Scientist: A tryptophan stands out on the helical face of our target, an antibiotic biosynthesis monooxygenase from a Syntrophomonadaceae bacterium.

The target sequence is: MITVISELSLKPGKLSVFIEGWAEIVEEYRKEPACHAYNVFVDKNNENVCFMIGKWDDEQAYQNHLESPAYKRAYTYSIGWLTREPETVICRKVI

The starting nanobody is: QVQLQESGGGLVQAGGSLRLSCAASGNISSILLIGWYRQAPGKEREFVAAIGRSGGTNYADSVKGRFTISRDNAKNTVYLQMNSLKPEDTAVYYCASGVGKYWGQGTQVTVSS

The predicted pose of the binder on its target:
Amino acid sequence: MITVISELSLKPGKLSVFIEGWAEIVEEYRKEPACHAYNVFVDKNNENVCFMIGKWDDEQAYQNHLESPAYKRAYTYSIGWLTREPETVICRKVI
Amino acid sequence: QVQLQESGGGLVQAGGSLRLSCAASGNISSILLIGWYRQAPGKEREFVAAIGRSGGTNYADSVKGRFTISRDNAKNTVYLQMNSLKPEDTAVYYCASGVGKYWGQGTQVTVSS
């Protein structure tokens, strides 16, 4: 199992409407058999920064997710709300 | 399940205005966000504008200041007011819900110079 963390930098003042779209996206991701968890967090001190944190079976499952229609819709939706491209880190659990 | 139907497209001269409508039906109580997208011949579909249930909005930079999205929850309808139209706004305009999961049939907007 791997954890994937994506940092999204939003245009100012867009959090509430942006997460309305992501609420729908998260429901689709959670139905994927390889998705063990998917949650959206906001920086408590900077509402323009979101963290999408997903847990996947393995790196291949995550790569398959990147090719899915749901991911492609999520990317197309999200990029119009951001000030820069998402920054993503693939993590292995160490503790 | 959601059905979306666009209307209000047509031919207009540059500098003119059109108002598009998107009527929603079906299981609309689950719809949080409705957006407008457009696709010009030979181009990929691109984001135009979106409005959330609470009224928050977002616009593509290319239409900001010229287009206004609004919603009438009593009629389950979202509107796109398009002002100061340019030939590059020529496209098929689609309304969408579910972050592009549900689409209308599209309505043609043609802006002549």

Numbering each chain sequentially, without an antibody scheme, how do they meet?

Colleague: That tryptophan is the target's W81, and the binder's A50 and N58 in CDR2 rest against it. The binder's L33 in CDR1 and V99 in CDR3 lie against target Y77, while framework D61 forms a salt bridge with target K11. All structures and binding changes here are computed, and none is confirmed by measurement.

Scientist: Does L33G/N58D compromise predicted binding relative to the starting design, our first baseline?

Colleague: Yes, it does. The binder's L33 covers target Y77, and its N58 touches W81 while hydrogen bonding to the backbone of target G80. The mutant has no reliable pose, so its contacts are unknown and neither substitution can be singled out.

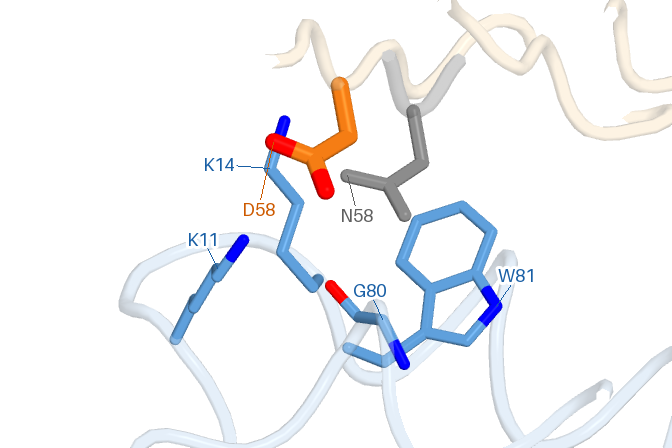
N58D near target K11, K14, G80 and W81, with the old side chain gray, the new one orange and target residues blue. In every panel, a dashed line is a polar contact in that particular model; the discussion ignores those that don't recur across predictions.

Scientist: Is predicted binding gained or reduced with N58D alone?

Colleague: Reduced, again without a dependable pose. Aspartate is about the size of asparagine, but it is charged and lacks the amide NH2. I infer that it cannot donate the hydrogen bond to the target's G80 backbone.

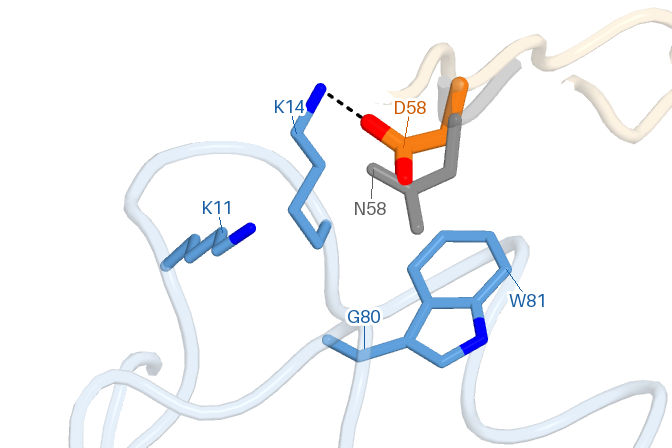
N58D beside target K11, K14, G80 and W81.

Scientist: Is binding expected to be diminished in the L33R/K101V mutant?

Colleague: Yes, diminished, and its placement is uncertain. Arginine puts a charge where leucine meets the target's Y77 ring. Valine removes a CDR3 lysine that only grazes target E28. The first looks more disruptive, but the pair doesn't separate them.

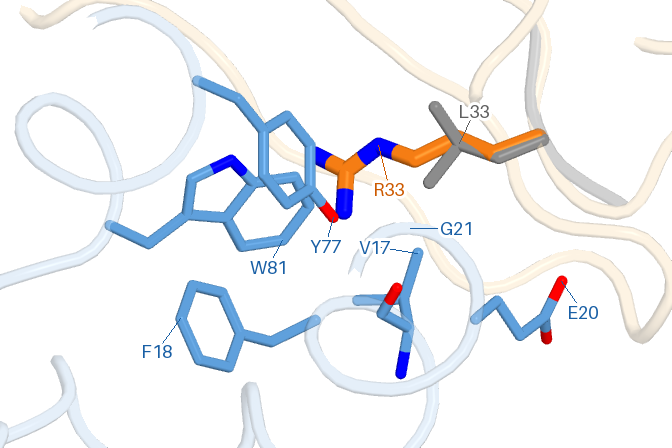
L33R, laid onto the earlier design's pose, among target V17, E20, Y77 and W81.

Scientist: Is the nanobody a worse binder after L32P/K101S?

Colleague: No, it is predicted to bind better, and this becomes the baseline. In CDR1, proline keeps only a trace of leucine's contact with target E20. In CDR3, serine trades lysine's marginal contact with target E28 for a hydrogen bond to E24. The binder's framework Y37 also settles against target T76, and its Y59 gains a backbone hydrogen bond to K11. A short hydroxyl may suit that acidic spot, though either substitution could be responsible.

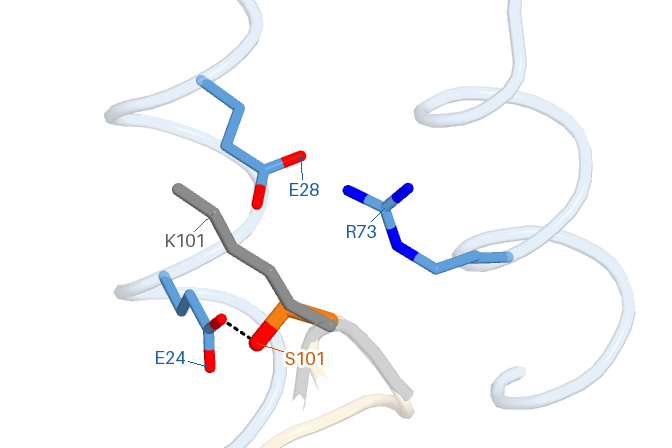
K101S with target E24, E28 and R73.

Scientist: Does L33R/G52K compromise binding relative to this baseline?

Colleague: Yes, severely in the prediction, with no trustworthy pose. The binder's L33 lies against target E20 and Y77, and G52 in CDR2 skims V17 and E20. Two long cations might seem attractive near a glutamate, but there may be too little room for them.

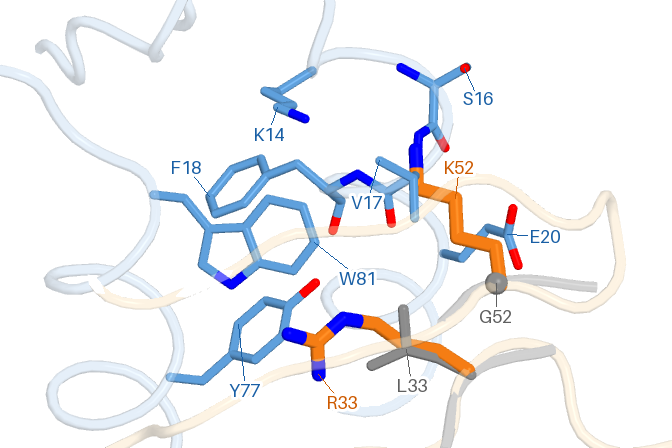
L33R/G52K, laid onto the earlier design's pose, near target V17, E20, Y77 and W81.

Scientist: Is computed binding gained or reduced with A50G/G100V?

Colleague: Greatly reduced, and the complex is poorly defined. Glycine removes the methyl group resting on target W81, while valine adds bulk where CDR3 brushes target R73. Lost packing or a restricted loop could each explain it.

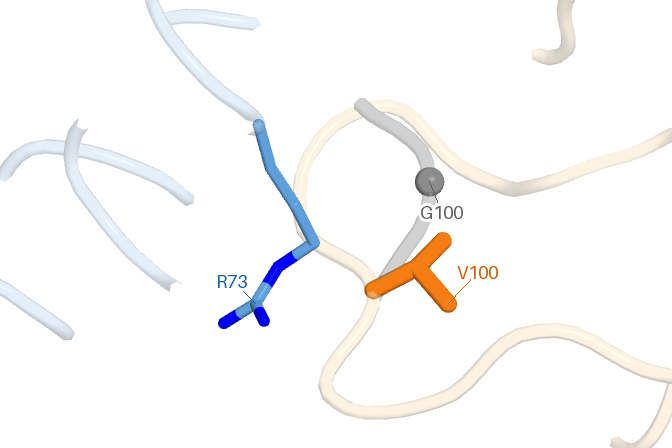
G100V next to target R73.

Scientist: Is binding diminished in the V99A mutant?

Colleague: No, it is predicted to be greatly enhanced, so V99A joins the baseline. Valine touches target G21, I25 and Y77, and the smaller alanine still reaches I25 and Y77. The binder's G100 gains a backbone hydrogen bond to target R73, and its N58 gains a hydrogen bond to K11. Trimming the side chain probably lets the loop sit closer to the helices.

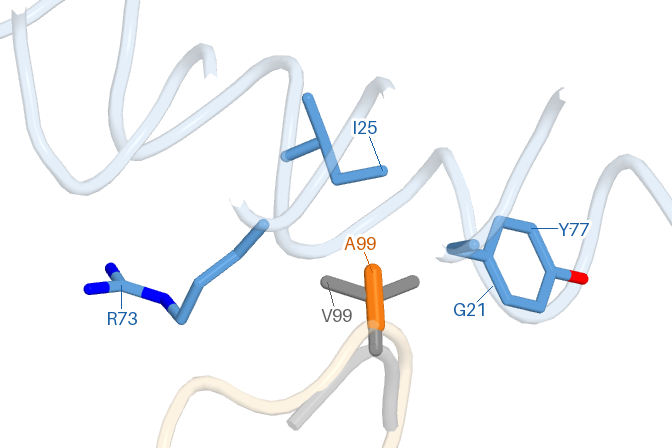
V99A among target G21, I25, R73 and Y77.

Scientist: Is it a worse binder after A50V/G56E than the baseline is?

Colleague: Yes, it is modelled to bind far worse. Valine still touches target W81. In CDR2, where glycine hardly reaches target V17, glutamate leans on it and hydrogen bonds to S16. The binder's A99 and S101 add contacts too. However, its L33 and framework F47 lose W81, and its R53 loses a backbone hydrogen bond to target E20. The new contacts apparently cannot make up for that disturbance.

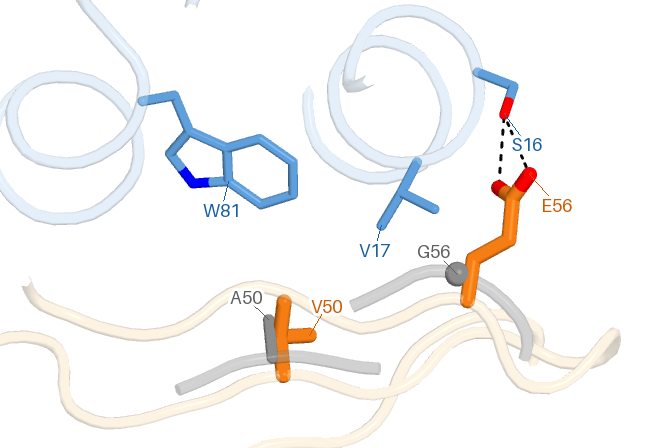
A50V/G56E with target S16, V17 and W81.

Scientist: Does N58I compromise predicted binding?

Colleague: Yes, heavily, and no convincing pose emerges. In this baseline, asparagine hydrogen bonds to target K11 and the G80 backbone while lying against W81. Isoleucine offers a nonpolar surface but no side-chain hydrogen bonds. Together with N58D, that suggests the amide itself matters.

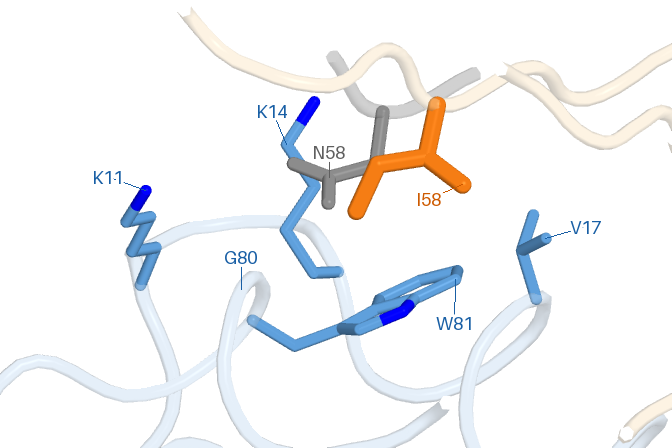
N58I near target K11, K14, V17, G80 and W81.

Scientist: Is binding gained or reduced with R53K/S97L?

Colleague: Gained, according to the prediction, and both substitutions enter the baseline. In CDR2, lysine keeps arginine's charge and its backbone hydrogen bond to target E20. In CDR3, leucine is as marginal a neighbor of target E24 as serine is. The contacts don't explain the gain.

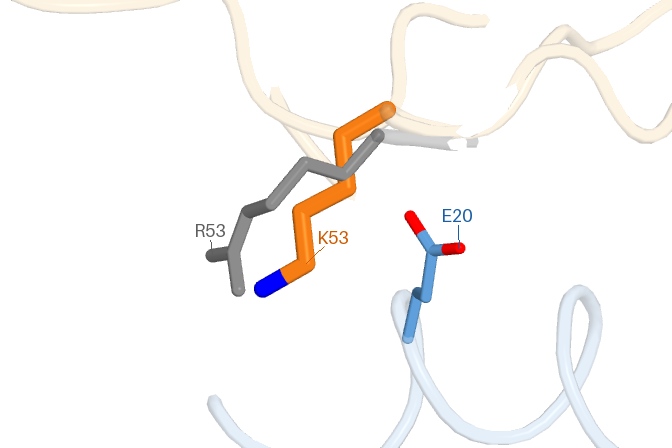
R53K beside target E20.

Scientist: Is predicted binding diminished in the G52N/A99R mutant?

Colleague: Yes, sharply, with no credible placement. The binder's G52 sits just off target V17 and E20. Its A99 nestles against target G21, I25 and Y77, with a backbone hydrogen bond to E24. Since alanine outperforms valine there, arginine is plausibly too large, although asparagine at 52 may contribute.

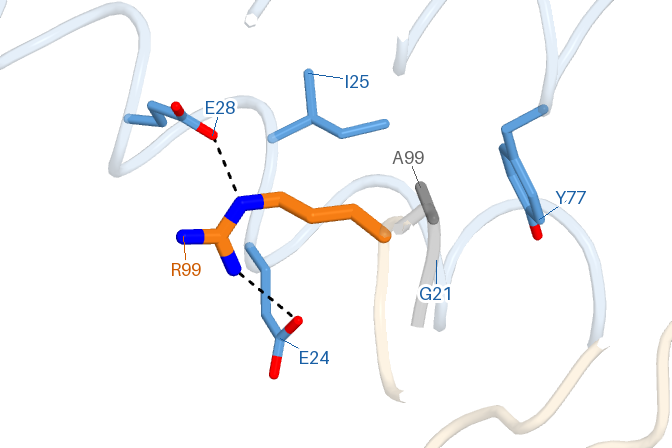
A99R among target G21, E24, I25, E28 and Y77.

Scientist: Is it a worse binder after A50V alone?

Colleague: Yes, far worse by the prediction. Valine keeps alanine's contact with target W81, but the binder's L33 loses Y77, its F47 loses G80, and its Y59 loses the backbone hydrogen bond to K11. Two extra methyl groups seem enough to lever the surrounding interface apart.

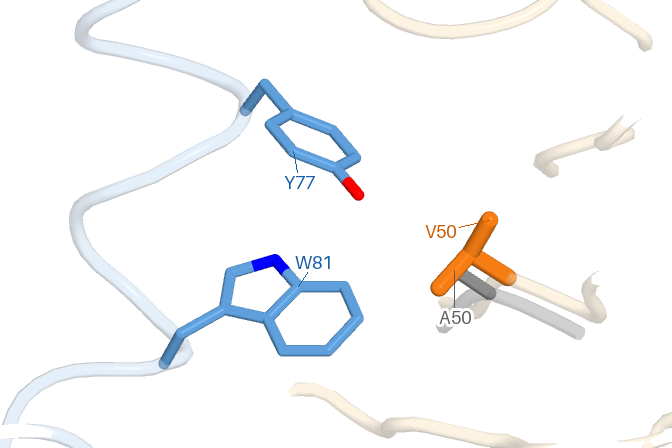
A50V with target Y77 and W81.

Scientist: Does A50P/G98S compromise binding relative to the baseline?

Colleague: Yes, the predicted loss is large, and the pose is unresolved. Proline replaces the alanine against target W81 and removes a backbone NH, which could distort the binder's strand. Serine adds a side chain where CDR3 lightly touches target E24 and Y77. Their effects can't be told apart.

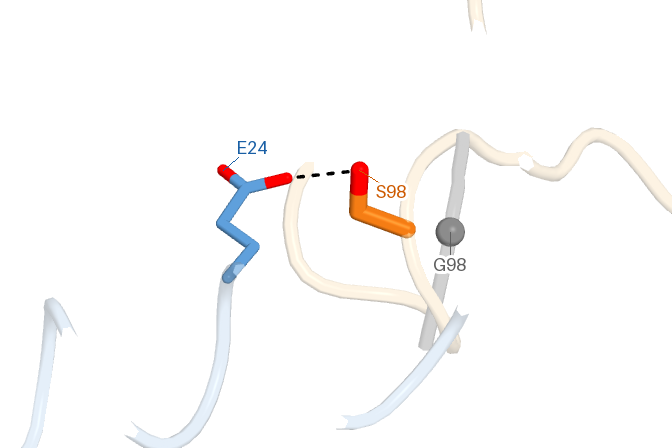
G98S next to target E24.

Scientist: Is expected binding gained or reduced with G100F/S101M?

Colleague: Reduced. Both new side chains lie against target R73, but the backbone hydrogen bond from binder position 100 to R73 disappears, as does serine's bond to target E24. Nonpolar contact seems a poor exchange for hydrogen bonds along this charged edge.

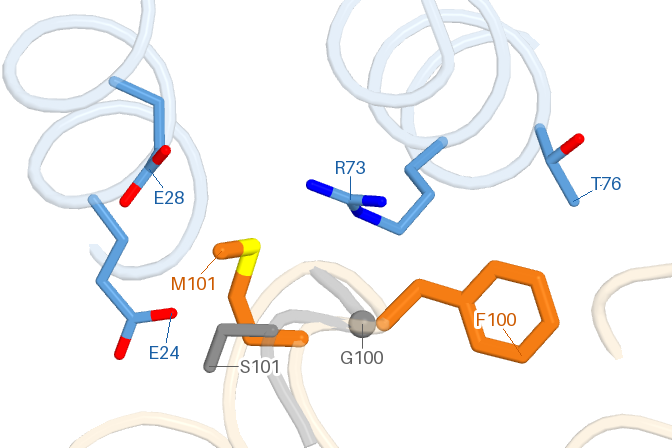
G100F/S101M with target E24, E28, R73 and T76.

Scientist: Is binding diminished in the G52L/N58A mutant?

Colleague: Yes, it is predicted to fall steeply, and no pose can be trusted. Leucine adds bulk near target V17 and E20, where glycine makes only faint contact. Alanine removes the amide that bonds to target G80 and rests on W81. That fits the other losses at 58, but leaves leucine's share unknown.

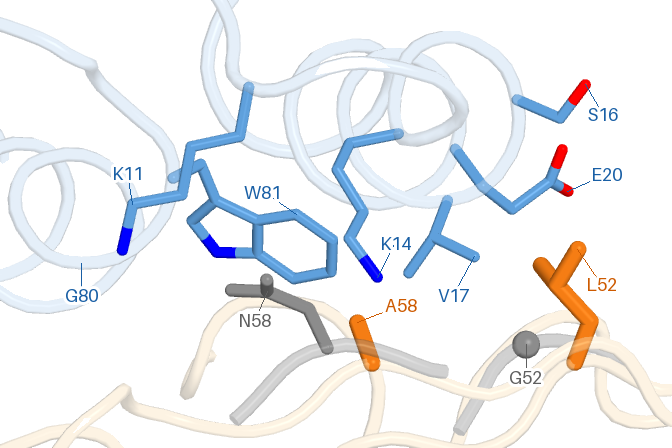
G52L/N58A near target K11, V17, E20, G80 and W81.

Scientist: Is it a worse binder after A50I/G56V?

Colleague: Yes, it is computed to bind much worse. Isoleucine reaches target Y77 as well as W81, and valine turns a glancing contact with target V17 into a fuller one. Yet the binder's F47 loses W81, and its Y59 loses the backbone bond to K11. This resembles A50V, so crowding at 50 is a reasonable suspect.

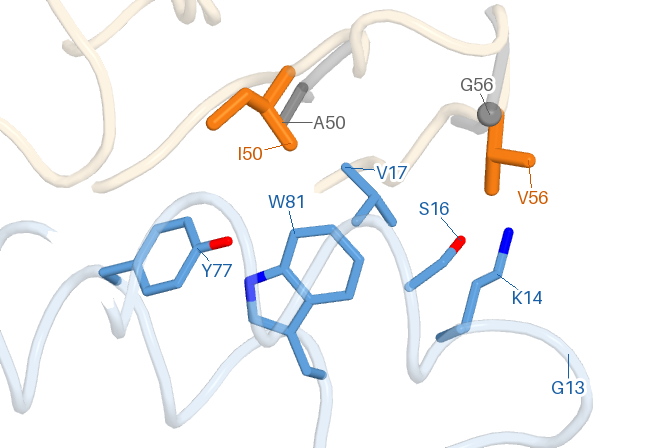
A50I/G56V with target V17, Y77 and W81.

Scientist: Does A50T/N58Q compromise predicted binding?

Colleague: Yes, greatly, and the pose is indeterminate. Both substitutions change side chains that meet target W81. Threonine is branched like valine, while glutamine keeps the amide but extends it by one carbon, possibly misplacing it for the target's G80 backbone. Either could account for the loss.

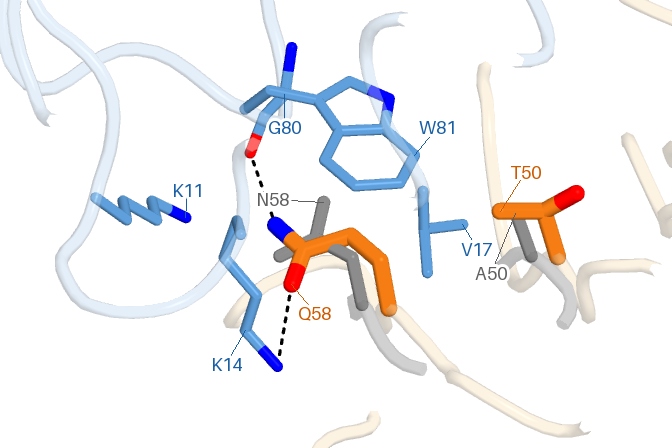
A50T/N58Q near target K11, K14, V17, G80 and W81.

Scientist: Which design comes out best overall?

Colleague: The one carrying L32P/R53K/S97L/V99A/K101S. It is predicted to bind far better than the starting nanobody, with a confidently modelled interface.

Its sequence is: QVQLQESGGGLVQAGGSLRLSCAASGNISSIPLIGWYRQAPGKEREFVAAIGKSGGTNYADSVKGRFTISRDNAKNTVYLQMNSLKPEDTAVYYCALGAGSYWGQGTQVTVSS

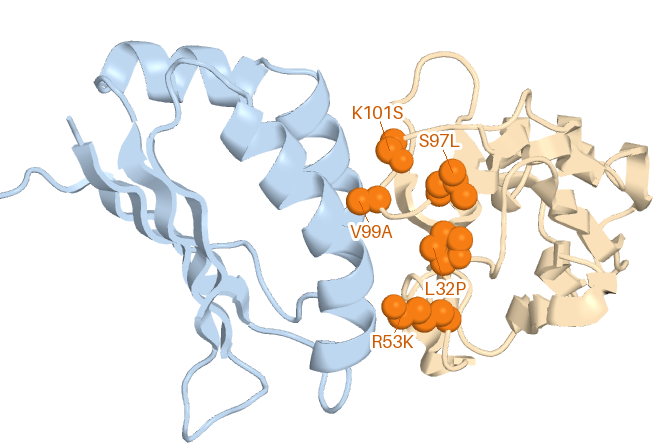
The whole final complex, with the target pale blue, the binder pale orange and side chains that differ from the start as orange spheres.

Scientist: So what does this target want from a binder?

Colleague: The predictions favor a close fit around the target's Y77 and W81. On the binder, that means alanine at 50 against W81, and alanine at 99 against G21, I25 and Y77. Asparagine is favored at 58, where it rests on W81 and bonds to the G80 backbone. The binder's L33, Y37 and F47 supply the larger packing surfaces.

Polar contacts surround that core. The binder's S101 hydrogen bonds to target E24, and D61 pairs with K11. Backbone hydrogen bonds link binder K53, T57, Y59, A99 and G100 to target E20, K14, K11, E24 and R73, respectively.

The clearest things to avoid are valine at 50 or 99 and aspartate or isoleucine at 58, each disfavored on its own. The predictions also lean toward keeping leucine at 33 and glycine at 52, 56, 98 and 100, though that evidence comes only from paired substitutions. Above all, they disfavor bulk that adds a local contact while displacing the packing and hydrogen bonds around it.